# An antibody Fv against a DksA/TraR zinc finger protein

The target was a zinc finger DksA/TraR C4-type domain-containing protein from Microbacterium.

Target sequence: MSVDTAFSSAPTVDYTRTRQFLQKELEEREAAIRESRPTSAPNVDPVSWATSQATQRVIDQITAALERIDAGTYGRCIRCRGPIVAARLEIMPYAENCIDCQRDVDRR

Starting heavy (HC) and light (LC) variable domains, each numbered sequentially: VH: EVQLQQSGAELVKPGASVKLSCTASGFTITTYSIHWVKQRPEQGLEWIGRIFSREGSIKYDPKFQGKATITADTSSNTAYLQLSSLTSEDTAVYYCARRMSMDYWGQGTTLTVSS VL: DIVLTQSQKFMSTSVGDRVSVTCKASQNVDNYLAWYQQKPGQSPKALIYSASTRYSGVPDRFTGSGSGTDFTLTISNVQSEDLAEYFCQQYYGGTATFGGGTKLEIK

Co-folded model of the target and the binder:
Amino acid sequence: MSVDTAFSSAPTVDYTRTRQFLQKELEEREAAIRESRPTSAPNVDPVSWATSQATQRVIDQITAALERIDAGTYGRCIRCRGPIVAARLEIMPYAENCIDCQRDVDRR
Amino acid sequence: EVQLQQSGAELVKPGASVKLSCTASGFTITTYSIHWVKQRPEQGLEWIGRIFSREGSIKYDPKFQGKATITADTSSNTAYLQLSSLTSEDTAVYYCARRMSMDYWGQGTTLTVSS
Amino acid sequence: DIVLTQSQKFMSTSVGDRVSVTCKASQNVDNYLAWYQQKPGQSPKALIYSASTRYSGVPDRFTGSGSGTDFTLTISNVQSEDLAEYFCQQYYGGTATFGGGTKLEIK
């Protein structure tokens, strides 16, 4: 009789498929930032620089999400350690905060 | 260019403590986990543990709990490995590496524990 | 605790040959398996992650295969600079362990 199944039978997100999706997203956004790299100084073309910075922040979040999957901490809010609801992760698999903690970050 | 630059060789006496450093350039240590690995010729590579600063998450191999303390300073982009109560068994080369899949490695720090 | 076994500790080959380094896990690690090359006096260099994905800059002659418990690093058209020790590493479940290594010598 196997008791290993009982220990490992807790519900989990399919990390293999999620990992593949996030890797594809990362590659696409990294390619996009290379294609749209600003050629002017930030004070000359501030819109292009703001766009590049925003894209880099999403790239960093996707990178960290991939690391969280491999490290076994994916799906927990990095601020409060509470669960991130599955619906939020379905829409934004690289989300790091639960909705409440994200509102606190965004309120700034 | 991604690099992990480790502190220089150490010669220490049994019973002392030592703190090794690993400074990242080309990336921010908060984005990736930083790992410490011990290498001795007859024992191969042994994972000590890792820190994922973005989450404040630290994990150790049970063999190194109580021996190793991993910390990080995000302002200097540096991870640290402290080893306590040193013995001759701690004589080894110590590496830092980035990510669970360890895509980049530091150059290694040789620690010699000798009376 | 997940143990990785590289059953061949030493292998000898010739330039132009094809050689396979094996790695067996004591339990399923899915595709959470990496391969490293360590040349004498150097730190390890990453070759393969996710069992079969080469890192940028790694020559095509290095091929990773397998999943679950049985993994293979194949080096085709062996070159003299491939003289090194090769390690597998699992990272399933948020921990890591390494295989014991396989030293490849070139005749």

All structures here were predicted, and every verdict on binding came from computed assessment of their interfaces rather than from measurement.

## CDR-H2 and its neighbours

The first candidate, HC R50I/LC Y32D, scored below the starting design, which remained the reference. HC position 50 only grazed target Ala71 with either side chain. In CDR-L1, LC Tyr32 had rested against target Arg19 and Asp70, whereas aspartate barely reached Arg19, and two other LC hydrogen bonds to that arginine disappeared. An acid may have been a poor neighbour for Asp70.

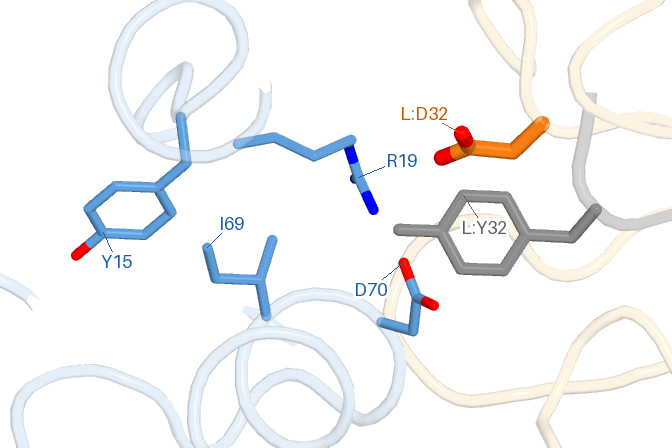
LC Y32D near target Arg19 and Asp70, with the old side chain gray, the new one orange and target residues blue. These views use one predicted model apiece and draw its polar contacts as dashes; the text counts only contacts that most of the models share.

HC G56E/S57A was predicted to bind far worse. In CDR-H2, HC Gly56 had just brushed target Arg81, and HC Ser57 had no stable contact. The candidate could not be docked reliably, which those sparse contacts did not explain.

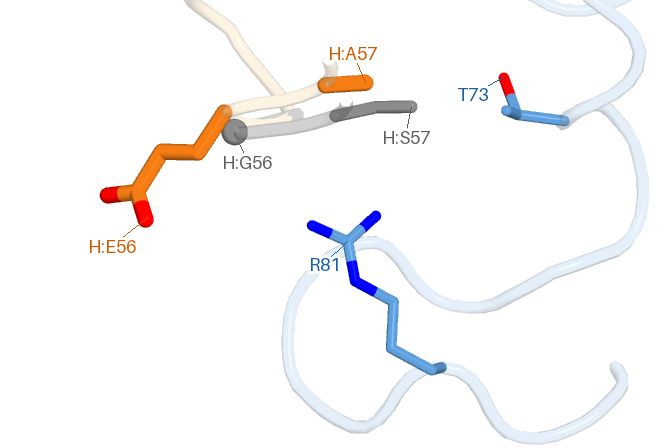
HC G56E/S57A near target Thr73 and Arg81.

HC G56F/LC Y32W underperformed in silico. The phenylalanine found no lasting partner, and the tryptophan lay against target Arg19 without the tyrosine's contact to Asp70. The binder shifted, losing HC packing on target Glu67, Arg68 and Glu96, perhaps to accommodate the added bulk.

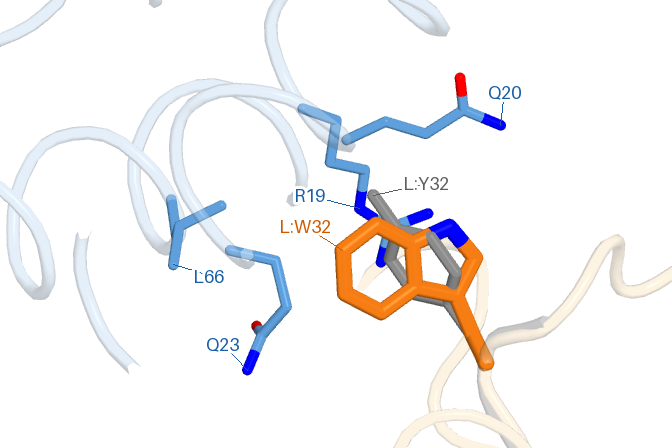
LC Y32W near target Arg19, Gln23 and Leu66, with the old binder laid onto the new pose.

With HC T31Q/K59Y, predicted binding was essentially unchanged, and the reference stayed. In CDR-H1, HC Gln31 exchanged threonine's packing on target Thr63 for a hydrogen bond to Asp60. HC Tyr59 gave up lysine's marginal contact with target Ala71. Gains and losses elsewhere apparently balanced.

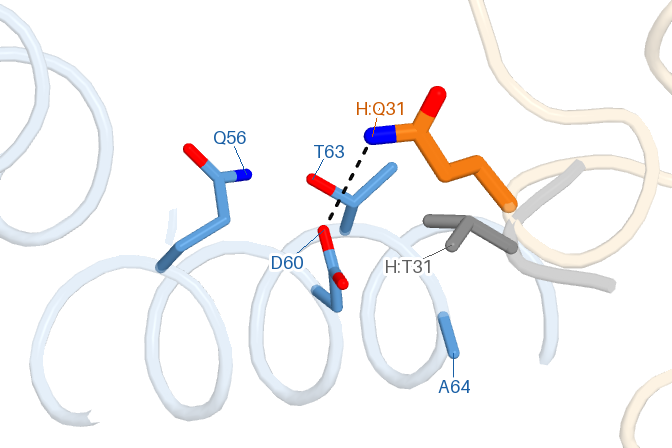
HC T31Q near target Asp60 and Thr63.

HC R50E/G56S scored far below the reference and yielded no trustworthy complex. The original residues had only skimmed target Ala71 and Arg81, so lost contacts offered little explanation. Glycine permits unusual backbone angles and may have shaped CDR-H2, but it was never replaced alone.

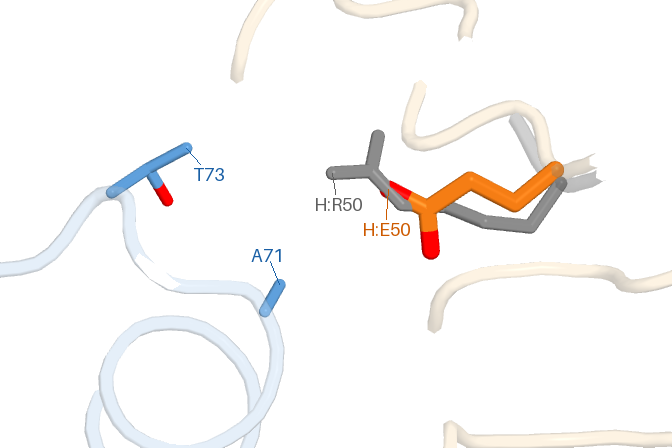
HC R50E near target Ala71 and Thr73, with the candidate laid onto the reference pose.

## The helix face around target Glu67

Predicted binding was sharply reduced by HC S33G/F52Y. HC Ser33 in CDR-H1 had hydrogen-bonded to target Glu67, while HC Phe52 in CDR-H2 covered target Ala64, Glu67 and Arg68. No dependable pose remained. Either removing the serine hydroxyl or adding one to the packed ring could have been responsible.

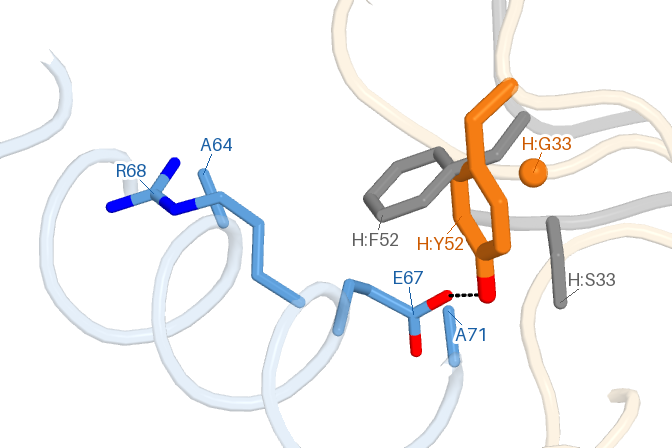
HC S33G/F52Y near target Ala64, Glu67 and Arg68.

HC M100V/LC S50F was expected to hurt badly, and its placement was uncertain. HC Met100 in CDR-H3 had packed against target Asp70 and Ala71 and made a backbone hydrogen bond to Glu67. LC Ser50 in CDR-L2 had hydrogen-bonded to target Arg19. Valine lacks methionine's reach, and phenylalanine lacks serine's hydroxyl, so both were plausible causes.

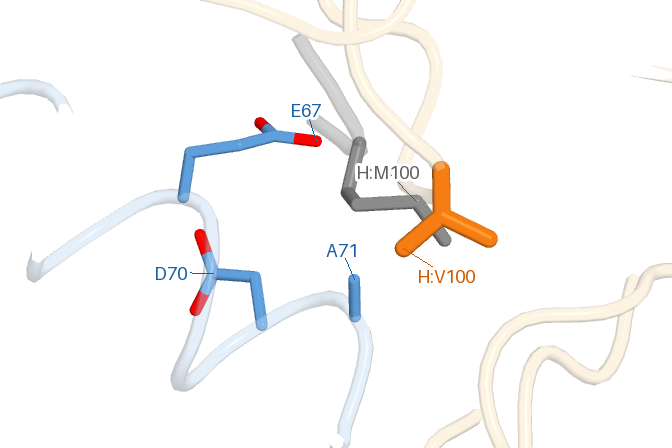
HC M100V near target Glu67, Asp70 and Ala71.

HC R50V/F52E also fell far below the reference in silico, with no settled pose. Besides removing the arginine near target Ala71, it replaced the ring lying on the helix with a carboxylate, which target Glu67 might have repelled.

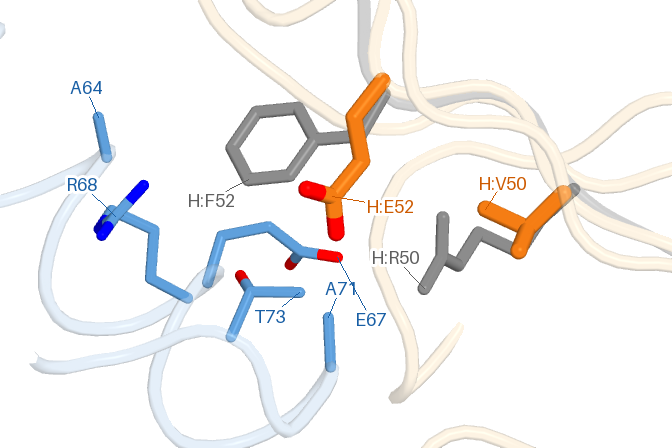
HC R50V/F52E near target Ala64, Glu67, Arg68 and Ala71, with the candidate laid onto the reference pose.

## The rim and the adjoining target loop

HC T31I/LC N31D was predicted to bind better and became the reference. HC Ile31 kept threonine's packing on target Thr63 and extended it to Asp60. In CDR-L1, LC Asp31 turned asparagine's hydrogen bond with target Arg19 into a salt bridge. Added nonpolar surface and complementary charge both seemed suitable, although their contributions were not separated.

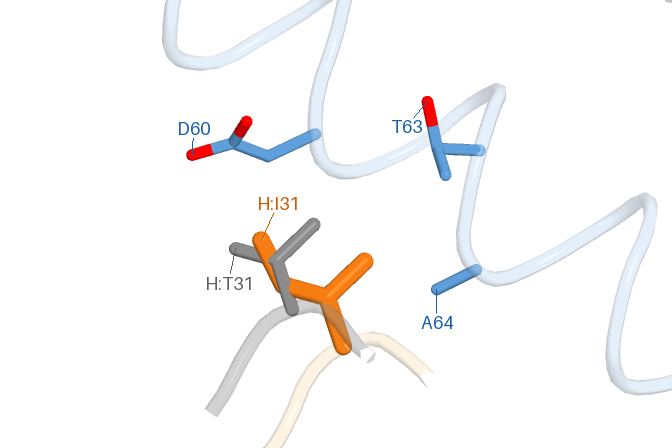
HC T31I near target Asp60, Thr63 and Ala64.

On this background, HC E55S greatly reduced predicted binding and left no reliable pose. HC Glu55 in CDR-H2 had hydrogen-bonded to target Thr73, packed on Thr73 and the loop residue Ile78, and formed a backbone hydrogen bond with Arg81. Serine was probably too small, or lacked the negative charge suited to an area flanked by target Arg68 and Arg81.

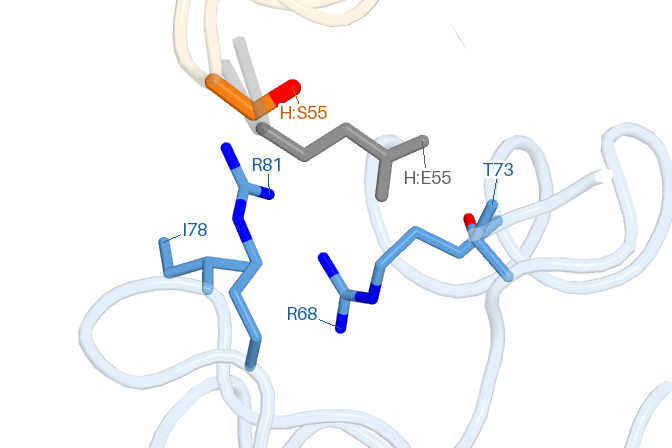
HC E55S near target Arg68, Thr73, Ile78 and Arg81, with the candidate laid onto the reference pose.

HC S33K/I51L scored far below the reference. HC Ser33 had made side-chain and backbone hydrogen bonds with target Glu67, while HC Ile51 had no steady contact. Although lysine could in principle pair with glutamate, no convincing complex emerged. Its length, or an effect of leucine on CDR-H2, may have interfered.

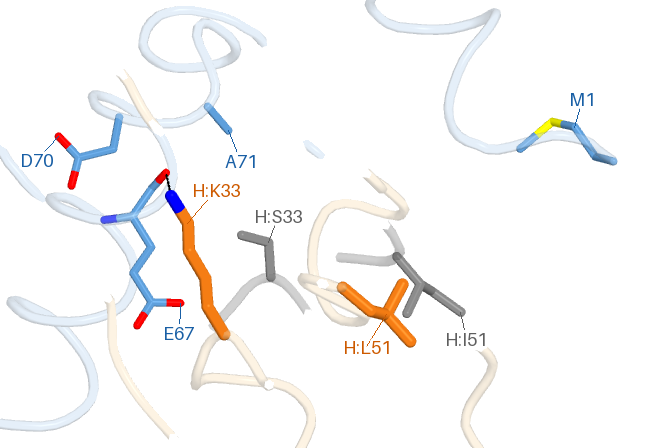
HC S33K/I51L near target Glu67, Asp70 and Ala71.

LC S50N/G94S was predicted to bind much worse. LC Asn50 hydrogen-bonded to target Arg19, which serine only grazed in this reference, but LC Ser94 in CDR-L3 lost glycine's light contact with target Asp70 and Ala71. The binder moved, and HC Ile31 left target Thr63. The new hydrogen bond apparently could not offset the rearrangement.

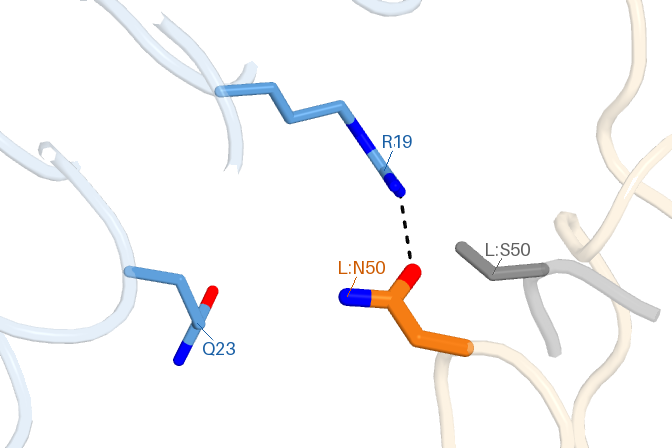
LC S50N near target Arg19 and Gln23.

## Loops surrounding the target helix

HC S33H outperformed the reference in silico and replaced it. Histidine kept both kinds of hydrogen bond to target Glu67 and added packing against it. HC Tyr32 also settled onto Glu67, and HC Phe52 regained target Ala64, although HC Glu55 left target Thr73. This lone mutation suggested that a compact, polar ring filled the site better than serine.

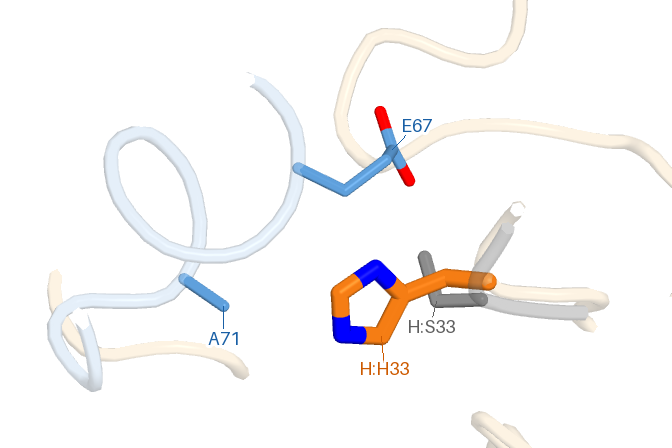
HC S33H near target Glu67 and Ala71.

HC M100N scored far below the new reference. Asparagine still touched target Asp70 but lost methionine's packing on Ala71, and the backbone hydrogen bond between LC Gly94 and target Ala71 vanished. Salt bridges gained with target Arg19 and Arg81 did not compensate. Like the earlier valine result, this pointed to a need for a long nonpolar side chain.

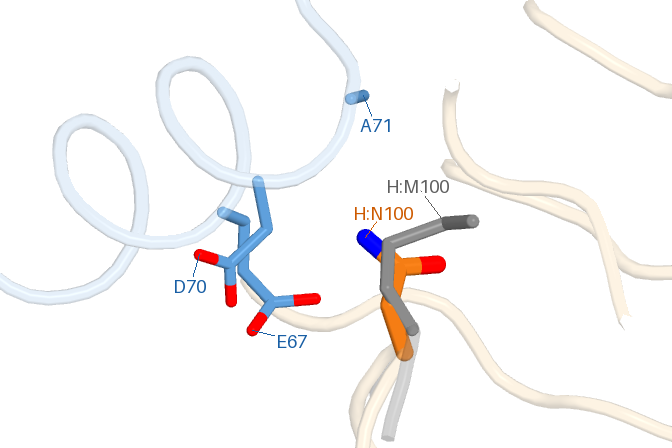
HC M100N near target Glu67, Asp70 and Ala71.

Predicted binding improved with HC E55D/LC Y32K, which became the reference. HC Asp55 retained the packing on target Ile78 and the backbone hydrogen bond to Arg81, but lost glutamate's salt bridge with Arg68. LC Lys32 gave up tyrosine's hydrogen bond to target Arg19 and still packed on Asp70, while HC Met100 recovered its backbone hydrogen bond to target Glu67. Lysine's charge may have suited Asp70, though no salt bridge appeared, and neither mutation was tested alone.

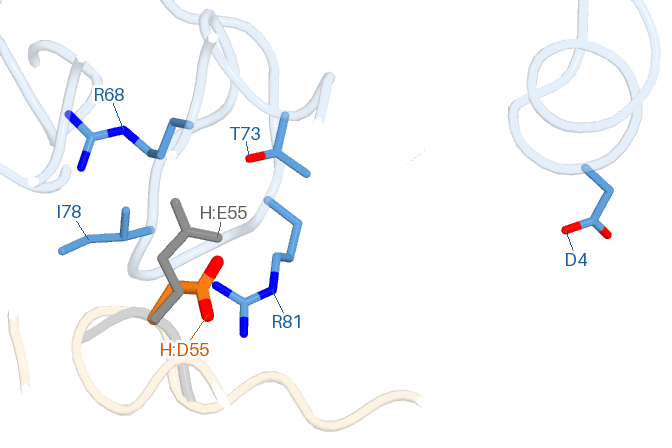
HC E55D near target Arg68, Ile78 and Arg81.

HC Y32V was expected to hurt, and the reference was kept. In CDR-H1, tyrosine had spanned target Thr63 and Glu67, whereas valine reached only Glu67. The binder shifted, and although HC Arg99 gained a salt bridge with target Asp70, HC Phe52 lost its packing along the helix. The tyrosine probably helped hold the binder in register.

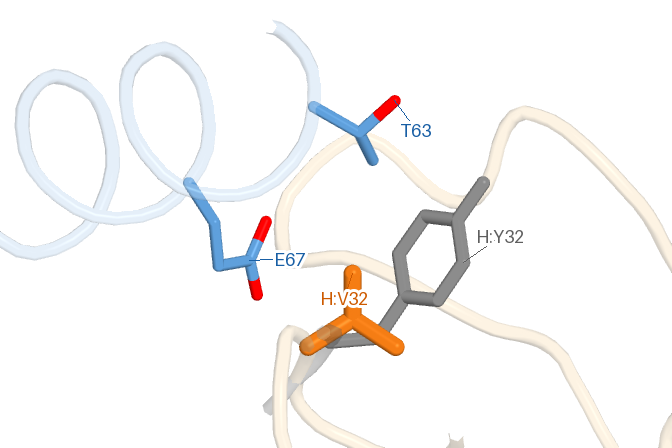
HC Y32V near target Thr63 and Glu67.

## The assembled interface

The best design carried HC T31I/S33H/E55D and LC N31D/Y32K. It was predicted to bind far better than the start, with a confidently modelled interface.

Final sequences: VH: EVQLQQSGAELVKPGASVKLSCTASGFTITIYHIHWVKQRPEQGLEWIGRIFSRDGSIKYDPKFQGKATITADTSSNTAYLQLSSLTSEDTAVYYCARRMSMDYWGQGTTLTVSS VL: DIVLTQSQKFMSTSVGDRVSVTCKASQNVDDKLAWYQQKPGQSPKALIYSASTRYSGVPDRFTGSGSGTDFTLTISNVQSEDLAEYFCQQYYGGTATFGGGTKLEIK

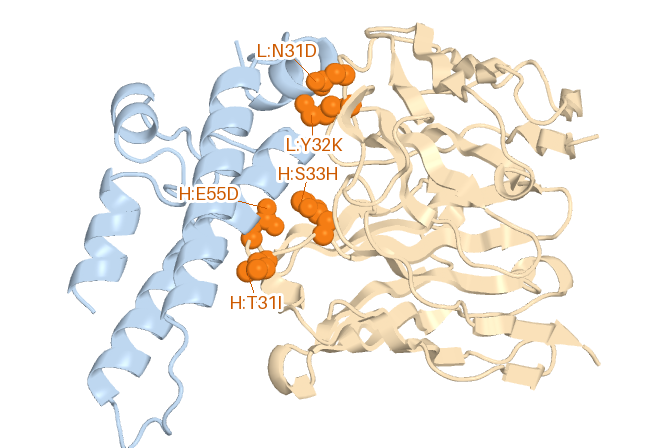
The final complex, with the target pale blue, the binder pale orange and side chains differing from the start as orange spheres.

The predictions favored a binder centred on the target helix from Asp60 to Ala71. Target Glu67 was the hub, hydrogen-bonded by HC His33 and the HC Met100 backbone and salt-bridged by HC Arg99. Around it, the preferred design used nonpolar HC Ile31, aromatic HC Tyr32 and Phe52, and the long side chain of HC Met100. LC Lys32 and Tyr91 rested on target Asp70, and the LC Gly94 backbone bonded to target Ala71.

Beside the helix, the models favored an acid at HC 55, near target Ile78 and Arg81, and retained HC Arg54 paired with target Glu96. LC Asp31 was also carried forward, although its salt bridge to target Arg19 was absent from the final model.

The clearest changes to avoid were those tested singly: shrinking HC Tyr32, making HC Met100 short and polar, and replacing the acid at HC 55 with serine. Candidates that altered HC Arg50, Phe52 or Gly56, or put aspartate or tryptophan at LC 32, were also predicted to bind worse, but always with a second mutation that could have shared the blame.